# Substitutions in a minibinder against a Salmonella beta strand repeat protein

The target is an autotransporter-associated beta strand repeat-containing protein from Salmonella enterica.

Target sequence: VTITESATLALSQGTLDNNVTGGGQIVKTGNDELIVTGDNTYSGGTTITGGTLTADYADSLGTGVIANSGVLQVGEGELENTLSGSGSLVKTGTGELTLGGDNTYSGGTTIDDGVLIAANVNALGGGDVDNAGTLKLDAEGEFNLANVTTQSGATTELAKGTTLNA

Starting binder sequence: NNFDYSGYPEFEQKVIKEAGDILDDLAEVFGISPEELEIEEIEFESENLAIAYFRNGMTAYIVIDKDENGDLKNKYQVLFPPGATFDYQ

Here is the predicted structure of the unmutated complex.
């Protein structure tokens, strides 16, 4: 599927297993779950108005800004997109997810399993962090986080040169 | 969306209702009145494609994806404006 610049592909739920390319955008609507599984290179960004957008691999989310007013669930890969909005991020699965964006989302971050690497001091946005896996704060400078809860058996690690204010 | 779809078969009524809900949400995303994306007419071109015609002269494709039982696999994909190609199974 190719979506041109200015075009919008809007979906509410189910599974999108096509490879989506081009300059257009995807809008997730409604309060149900949409699962994206393709290798998606669309550059017009992603908007989540509600419900859950699930991507086992960060490569399914294209290259533009992700404006999230619901729940973004991601399993693994390098998520370089800028994440914004009032919604939350959930790290799922046993793999490794790297957040590289300069993010502003406020709904908080939940780590269910595996490893989440925050590679930008703003990567976790402005909300609370609930860590049941491994959180690695791996960016030069100071992380200013709200409440960070590290569950029993979970780990929160700081790289050398990293400072955490919580 | 206020489009009267009561004269369509039950499956098509589901398609039209869900597409209307998506279009209402999409109007909010675009910052425009829901009236601008209100369906005026719809054409079921095939079992996998419907074409919605809006009061303002615009159109959108409604992609109908069915599973092996004939049930909806995805709840409705709306392309707006037309400017993409679909690789429909």
């Amino acid at each position: 599927v190719t979506i041109t610049e200015s075009a919008t592909l809007a979906l509410s739920q189910g599974t999108l297993d096509n490879n989506v390319t081009g300059g257009g955008q995807i809008v997730k609507t409604g309060n149900d779950e949409l699962i994206v599984t393709g290798d998606n290179t669309y550059s017009g960004g992603t908007t989540i108005t509600g419900g859950t957008l699930t991507a086992d691999y960060a490569d399914s989310l294209g290259t533009g800004v992700i404006a999230n007013s619901g729940v973004l669930q991601v399993g693994e890969g390098e998520l370089e997109n800028t994440l914004s909005g009032s919604g939350s991020l959930v790290k799922t699965g046993t793999g490794e997810l790297t957040l590289g964006g300069d993010n502003t989302y406020s709904g908080g971050t939940t780590i269910d399993d595996g490893v989440l690497i925050a590679a930008n001091v703003n990567a976790l946005g402005g909300g609370d962090v609930d860590n049941a896996g491994t959180l690695k704060l791996d960016a030069e400078g100071e992380f200013n986080l709200a409440n960070v809860t590290t569950q029993s058996g979970a780990t929160t690690e700081l790289a050398k040169g990293t400072t955490l204010n919580a | 969306n206020n489009f009267d779809y009561s004269g369509y078969p039950e499956f098509e009524q589901k398609v039209i209702k869900e597409a209307g809900d998506i279009l209402d949400d999409l109007a909010e995303v675009f910052g425009i009145s829901p009236e601008e994306l209100e369906i005026e007419e719809i054409e079921f071109e095939s079992e996998n494609l419907a074409i919605a015609y809006f009061r303002n002269g615009m159109t959108a494709y409604i992609v109908i994806d069915k599973d092996e039982n004939g049930d909806l696999k995805n709840k409705y994909q709306v392309l707006f404006p037309p400017g993409a190609t679909f690789d429909y199974q």

The structures are computed rather than measured, and every binding outcome is a prediction drawn from the modelled interface.

## L26F and N74S

Q: In the starting binder, our first parent, Leu26 on helix 1 rests against target Thr8, Ala10 and Val27. Asn74 on strand 4 lies against target Gly14 and hydrogen-bonds to the backbone of target Thr15. What happens with L26F and N74S?

A: Predicted binding is weaker, and the parent stays. The mutant cannot be placed reliably on the target, so its contacts offer no explanation. Phenylalanine may crowd the helix face, or serine may be too short to reach the target backbone.

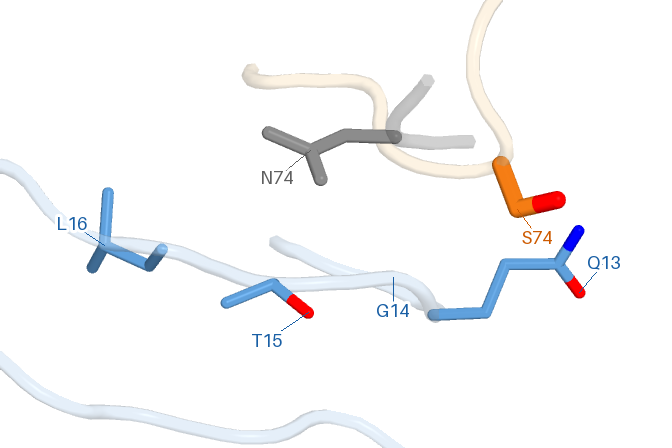
N74S beside target Gly14 and Thr15, with the old side chain in gray, the new one in orange and target residues in blue. Each close-up shows one of several predicted models, with close polar atoms joined by dashes; the discussion ignores those that don't recur across predictions.

## Q77L and A84E

Q: Binder Gln77 on strand 4 touches target Leu11, while Ala84 in a loop has no lasting contact. How do Q77L and A84E fare?

A: The modelled interface improves greatly, and this mutant becomes the parent. Leu77 sits against target Ala10 and pairs with it backbone to backbone, and Glu84 hydrogen-bonds to target Thr4. Binder Tyr76 gains contact with target Leu16, although contacts with target Ser12, Gln13 and Val27 are lost elsewhere. Leucine probably suits the nonpolar methyl group of alanine, and glutamate may tether the loop, but their shares cannot be separated.

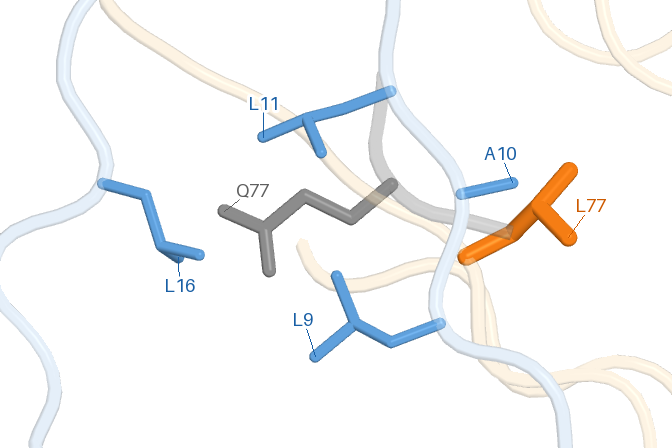
Q77L with target Leu9, Ala10, Leu11 and Leu16.

## D25N and L77Q

Q: Binder Asp25 on helix 1 meets target Thr29, and Leu77 pairs with target Ala10. What if D25N removes the charge and L77Q restores glutamine?

A: This mutant comes out far behind in the prediction, with no dependable binding position. The result fits a preference for a nonpolar side chain at position 77, though D25N may contribute.

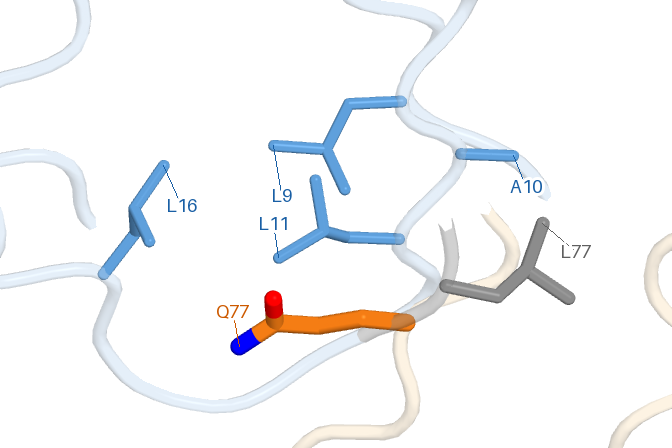
L77Q near target Ala10 and Leu11.

## L79A and E84M

Q: On strand 4, binder Leu79 shares a backbone hydrogen bond with target Thr8, and in the loop Glu84 bonds to target Thr4. What do L79A and E84M do?

A: The modelled interface deteriorates. Ala79 keeps the backbone bond, but Met84 only grazes target Thr4 and Ser6. Losing the loop's hydrogen bond may matter, as may alanine's lower tendency to form strands. New contacts from binder Val29 to target Val27 and Thr47 do not compensate.

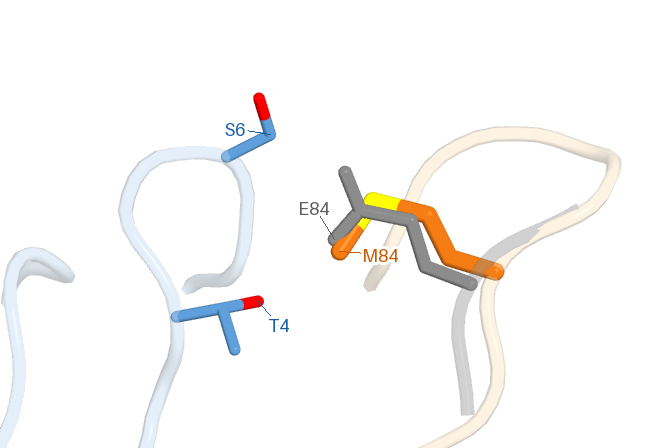
E84M with target Thr4 and Ser6.

## L26A and F86I

Q: Binder Leu26 lies against target Ala10 and Val27, and the loop residue Phe86 against target Val1. What follows from L26A and F86I?

A: Predicted binding is much weaker. Ala26 merely brushes target Thr29, and Ile86 finds no steady partner. Binder Val78 loses target Leu9, while Glu84 switches from target Thr4 to Ser6. Both substitutions shrink a hydrophobic side chain, so less buried surface is a likely cause.

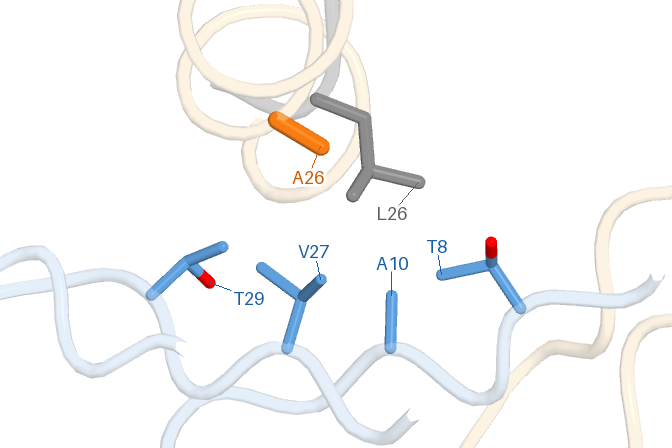
L26A among target Thr8, Ala10, Val27 and Thr29.

## F30Y and L79F

Q: Target Thr8 meets both the ring of binder Phe30, on helix 1, and the backbone of binder Leu79. How does the interface respond to F30Y and L79F?

A: It deteriorates sharply in the model. Tyr30 hydrogen-bonds to target Thr8 and Phe79 keeps the backbone bond, but binder Leu77 and Val78 lose their packing against target Ala10 and Ile3, respectively. The added bulk may disturb the strand's fit by more than a new hydrogen bond can repay.

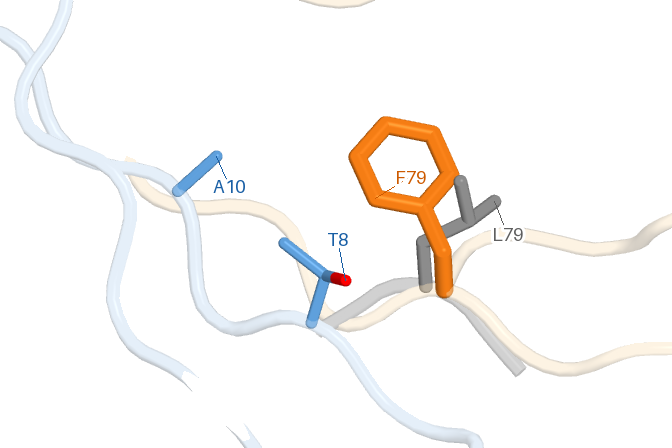
L79F beside target Thr8 and Ala10.

## K75E and F80L

Q: On strand 4, binder Lys75 only skims target Leu11, and Phe80 rests on target Ala7. What happens with K75E and F80L?

A: Predicted binding is stronger, and both substitutions join Q77L and A84E in the new parent. Glu75 and Leu80 touch the same partners as before, so the local contacts do not explain the gain. Elsewhere, binder Glu18 gains a hydrogen bond to target Ser12, binder Val29 meets target Thr47, and binder Asp65 comes near the similarly charged target Asp17. The binder may sit a little differently as a whole.

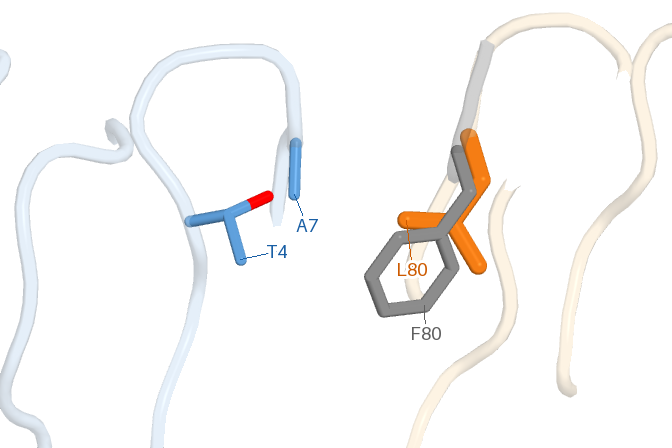
F80L with target Thr4 and Ala7.

## E18Y and L80P

Q: Binder Glu18 on helix 1 hydrogen-bonds to target Ser12, and Leu80 contacts target Ala7. Where do E18Y and L80P leave the design?

A: Far behind the parent in the prediction. Tyr18 lies against target Ser12 and bonds to its side chain and backbone, but Pro80 hardly reaches target Ser6 and Ala7. Binder Leu77 loses its packing against target Ala10, and binder Lys73 its salt bridge to target Asp17. Proline is the likelier cause, since it lacks a backbone NH and tends to distort strands.

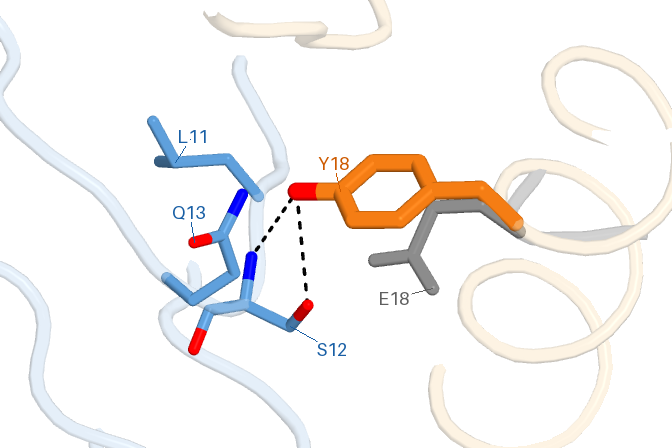
E18Y near target Leu11, Ser12 and Gln13.

## D25T and D65A

Q: Binder Asp25 touches target Thr29 and bonds to the backbone of target Gly30, while Asp65 on strand 3 sits near target Asp17. What comes of D25T and D65A?

A: Predicted binding is about the same, and the parent stays. Thr25 rests against target Thr29 and Thr49, apparently trading a hydrogen bond for packing. Ala65 removes the like-charge pairing, but the salt bridge from binder Lys73 also goes, so gains and losses may cancel.

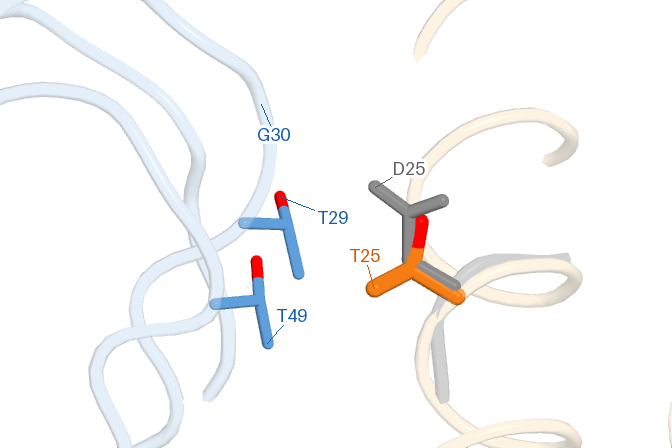
D25T with target Thr29, Gly30 and Thr49.

## D21E and D65E

Q: Binder Asp21 on helix 1 has no regular partner, and Asp65 lies close to target Asp17. Does lengthening both, with D21E and D65E, matter?

A: The modelled interface holds level. Neither glutamate keeps in touch with the target. Target Asp17 again loses both its like-charged neighbour and its salt bridge to binder Lys73, changes that may be small or offsetting.

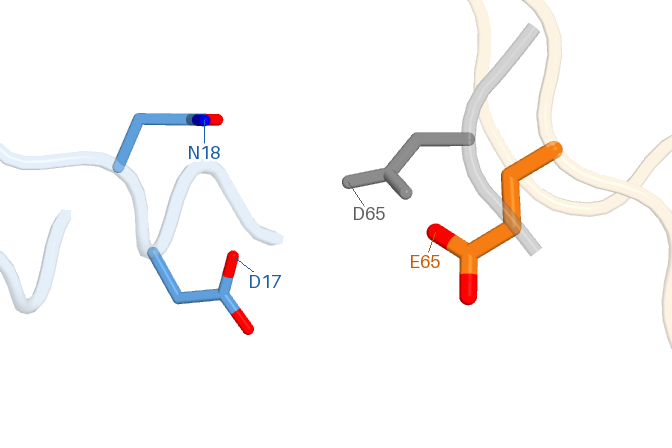
D65E with target Asp17 and Asn18.

## E18K and N74R

Q: Binder Glu18 bonds to target Ser12, while Asn74 touches target Leu11 and bonds to the backbone of target Thr15. What do the positive charges of E18K and N74R bring?

A: The mutant roughly ties with the parent in the prediction. Lys18 hydrogen-bonds to target Gln13. Arg74 keeps the backbone contact and adds a salt bridge to target Asp17 and a hydrogen bond to target Asn18. However, binder Lys73 loses its own bridge and binder Tyr76 loses target Leu16, so the new contacts probably just replace old ones.

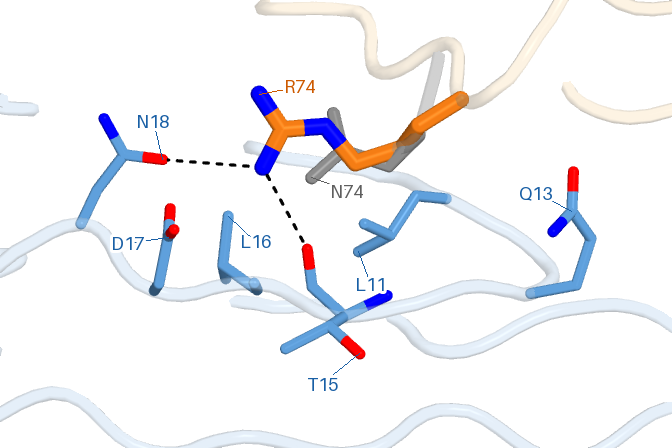
N74R beside target Thr15, Asp17 and Asn18.

## D65E and L77I

Q: Binder Asp65 neighbours target Asp17, and Leu77 meets target Ala10 through both side chain and backbone. How do D65E and L77I compare?

A: Predicted binding is essentially unchanged. Ile77 keeps both kinds of contact, Glu65 has no steady partner, and the salt bridge from binder Lys73 is lost. Position 77 appears to accept either branching pattern in a hydrophobic side chain of this size.

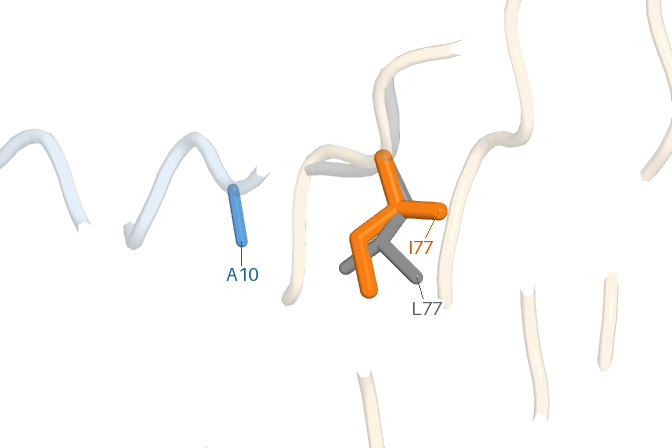
L77I beside target Ala10.

## I22A and Y76K

Q: Binder Ile22 on helix 1 touches target Ala10, and Tyr76 on strand 4 lies across target Leu9, Leu11 and Leu16. What is the effect of I22A and Y76K?

A: The mutant comes out behind in the prediction. Ala22 leaves target Ala10 and only brushes target Thr29. Lys76 still reaches target Leu11 and Leu16 but misses Leu9, and binder Glu18 loses its hydrogen bond. A flexible, charged chain probably covers the leucines less well than a ring, although the smaller helix residue could also be responsible.

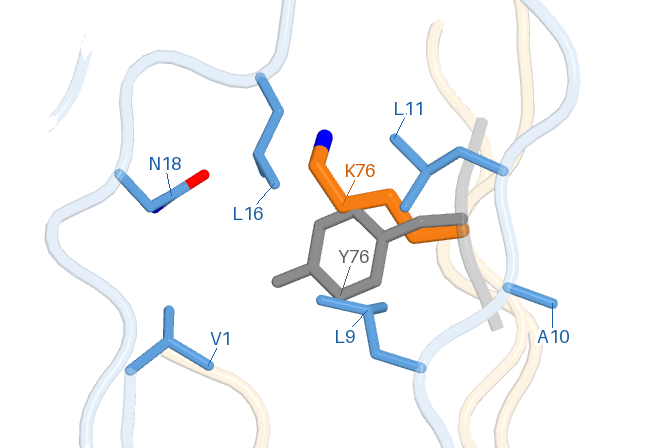
Y76K among target Leu9, Leu11 and Leu16.

## E18V and K73R

Q: Binder Glu18 bonds to target Ser12. Lys73 on strand 4 pairs with the backbone of target Thr15 and forms a salt bridge with target Asp17. What changes with E18V and K73R?

A: The prediction hardly moves. Val18 has no lasting contact and Arg73 only grazes target Gln13. The lost polar contacts seem to add little, perhaps because water competes for them, and the easing of repulsion from binder Asp65 may offset some cost.

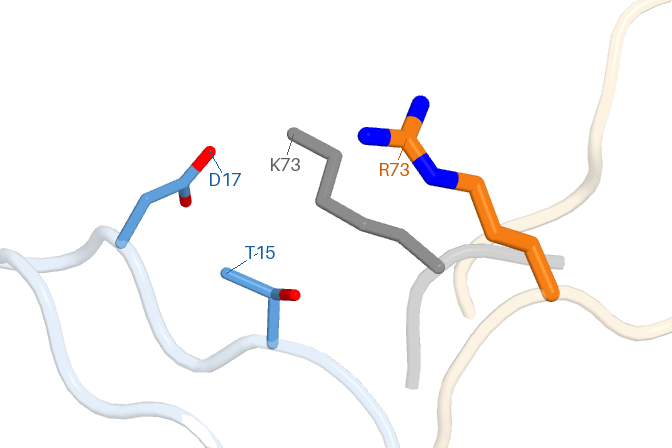
K73R with target Thr15 and Asp17.

## E18D and L77S

Q: With binder Glu18 reaching target Ser12 and Leu77 seated on target Ala10, how do the shorter side chains of E18D and L77S fare?

A: The modelled interface deteriorates severely. Asp18 has no steady partner, and Ser77 makes only faint contact with target Leu9 and Ala10. Binder Val78 and Leu80 also lose target Ile3 and Ala7, respectively. Since position 18 tolerates other changes, the small, polar serine probably loosens the strand.

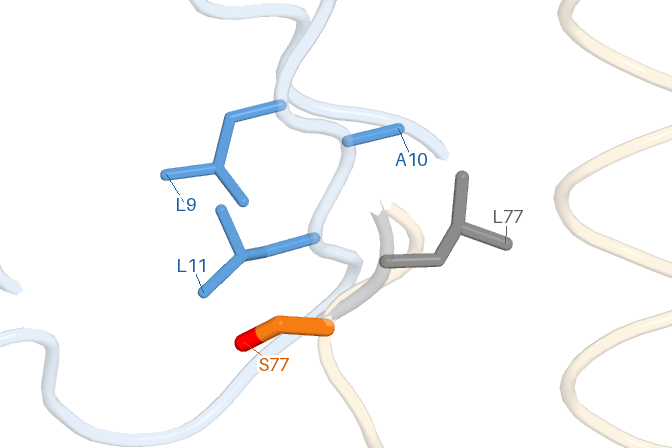
L77S near target Leu9, Ala10 and Leu11.

## E18Q and E75L

Q: Binder Glu18 bonds to target Ser12, while Glu75 skims target Leu11. What if E18Q and E75L remove both charges?

A: Predicted binding stays about level. Gln18 lightly touches target Ser12 and Gln13, and Leu75 still only skims target Leu11. Neither charge appears essential, and a hydrophobic residue presumably gains little where it makes so little contact.

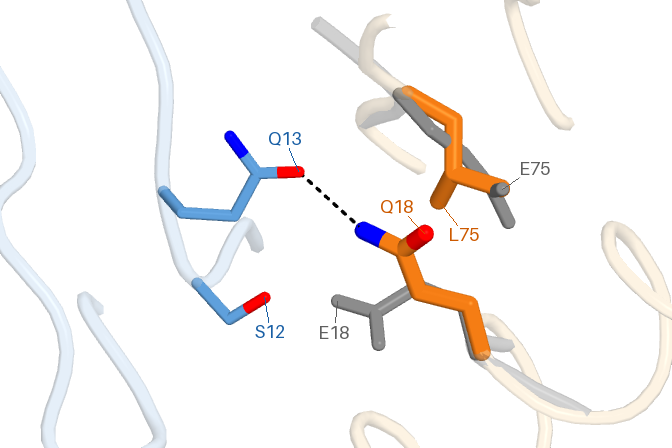
E18Q and E75L, with target Ser12 and Gln13.

## E18P and F30Y

Q: On helix 1, binder Glu18 bonds to target Ser12 and Phe30 rests against target Thr8. What results from E18P and F30Y?

A: Predicted binding is weaker. Pro18 makes no steady contact, while Tyr30 both touches and hydrogen-bonds to target Thr8. Binder Tyr76 loses target Leu16, and binder Val78 loses target Ile3 and Leu9. Both mutants containing F30Y lose strand packing, which suggests that the hydroxyl shifts the fit, but proline may also disturb the helix.

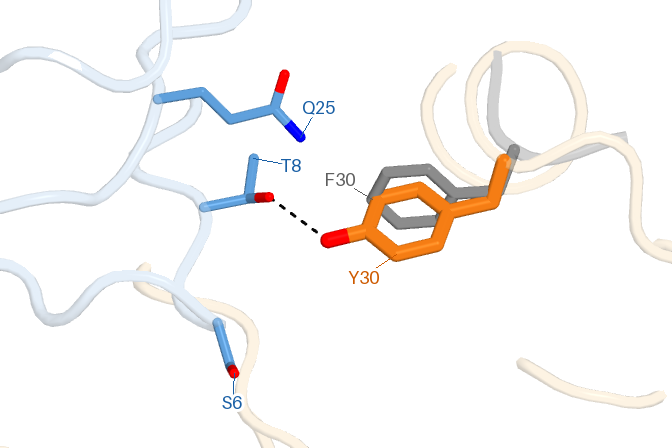
F30Y with target Ser6, Thr8 and Gln25.

## Q77L, A84E, K75E and F80L together

The best design overall carries these four substitutions. Its predicted binding is far stronger than that of the start, and its interface is modelled with confidence.

Final binder sequence: NNFDYSGYPEFEQKVIKEAGDILDDLAEVFGISPEELEIEEIEFESENLAIAYFRNGMTAYIVIDKDENGDLKNEYLVLLPPGETFDYQ

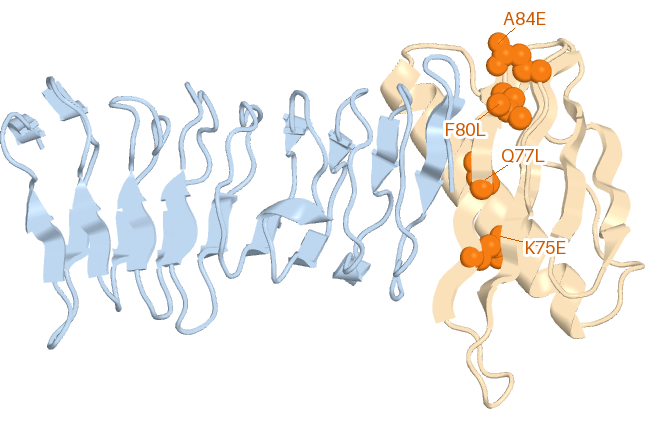
The whole final complex, with the target in pale blue, the binder in pale orange and the side chains from K75E, Q77L, F80L and A84E as orange spheres.

## What this target wants from a binder

The predictions favor a binder strand that pairs with the target backbone at Thr8 and Ala10 and covers the nearby nonpolar surface. The clearest preference is for leucine or isoleucine at binder position 77. Around it, the best design places Tyr76 over the target's leucines, Val78 against target Ile3 and Leu9, and Leu80 on target Ala7.

On the binder helix, the favored face is hydrophobic, with Ile22, Leu26 and Phe30 covering target Thr8, Ala10 and Val27. In the binder loop, the predictions lean toward Phe86 against target Val1 and a hydrogen-bonding Glu84 near target Thr4 or Ser6, the latter being its final partner. Binder positions 18, 21, 65, 73 and 75 appear more permissive.

The predictions disfavor polar residues at binder position 77, shrinking the hydrophobic helix residues, extra bulk near target Thr8, and proline in the contacting strand or helix. Because the substitutions come in pairs, these individual preferences remain inferences. Overall, the models favor preserving the strand's packing over adding polar contacts at its expense.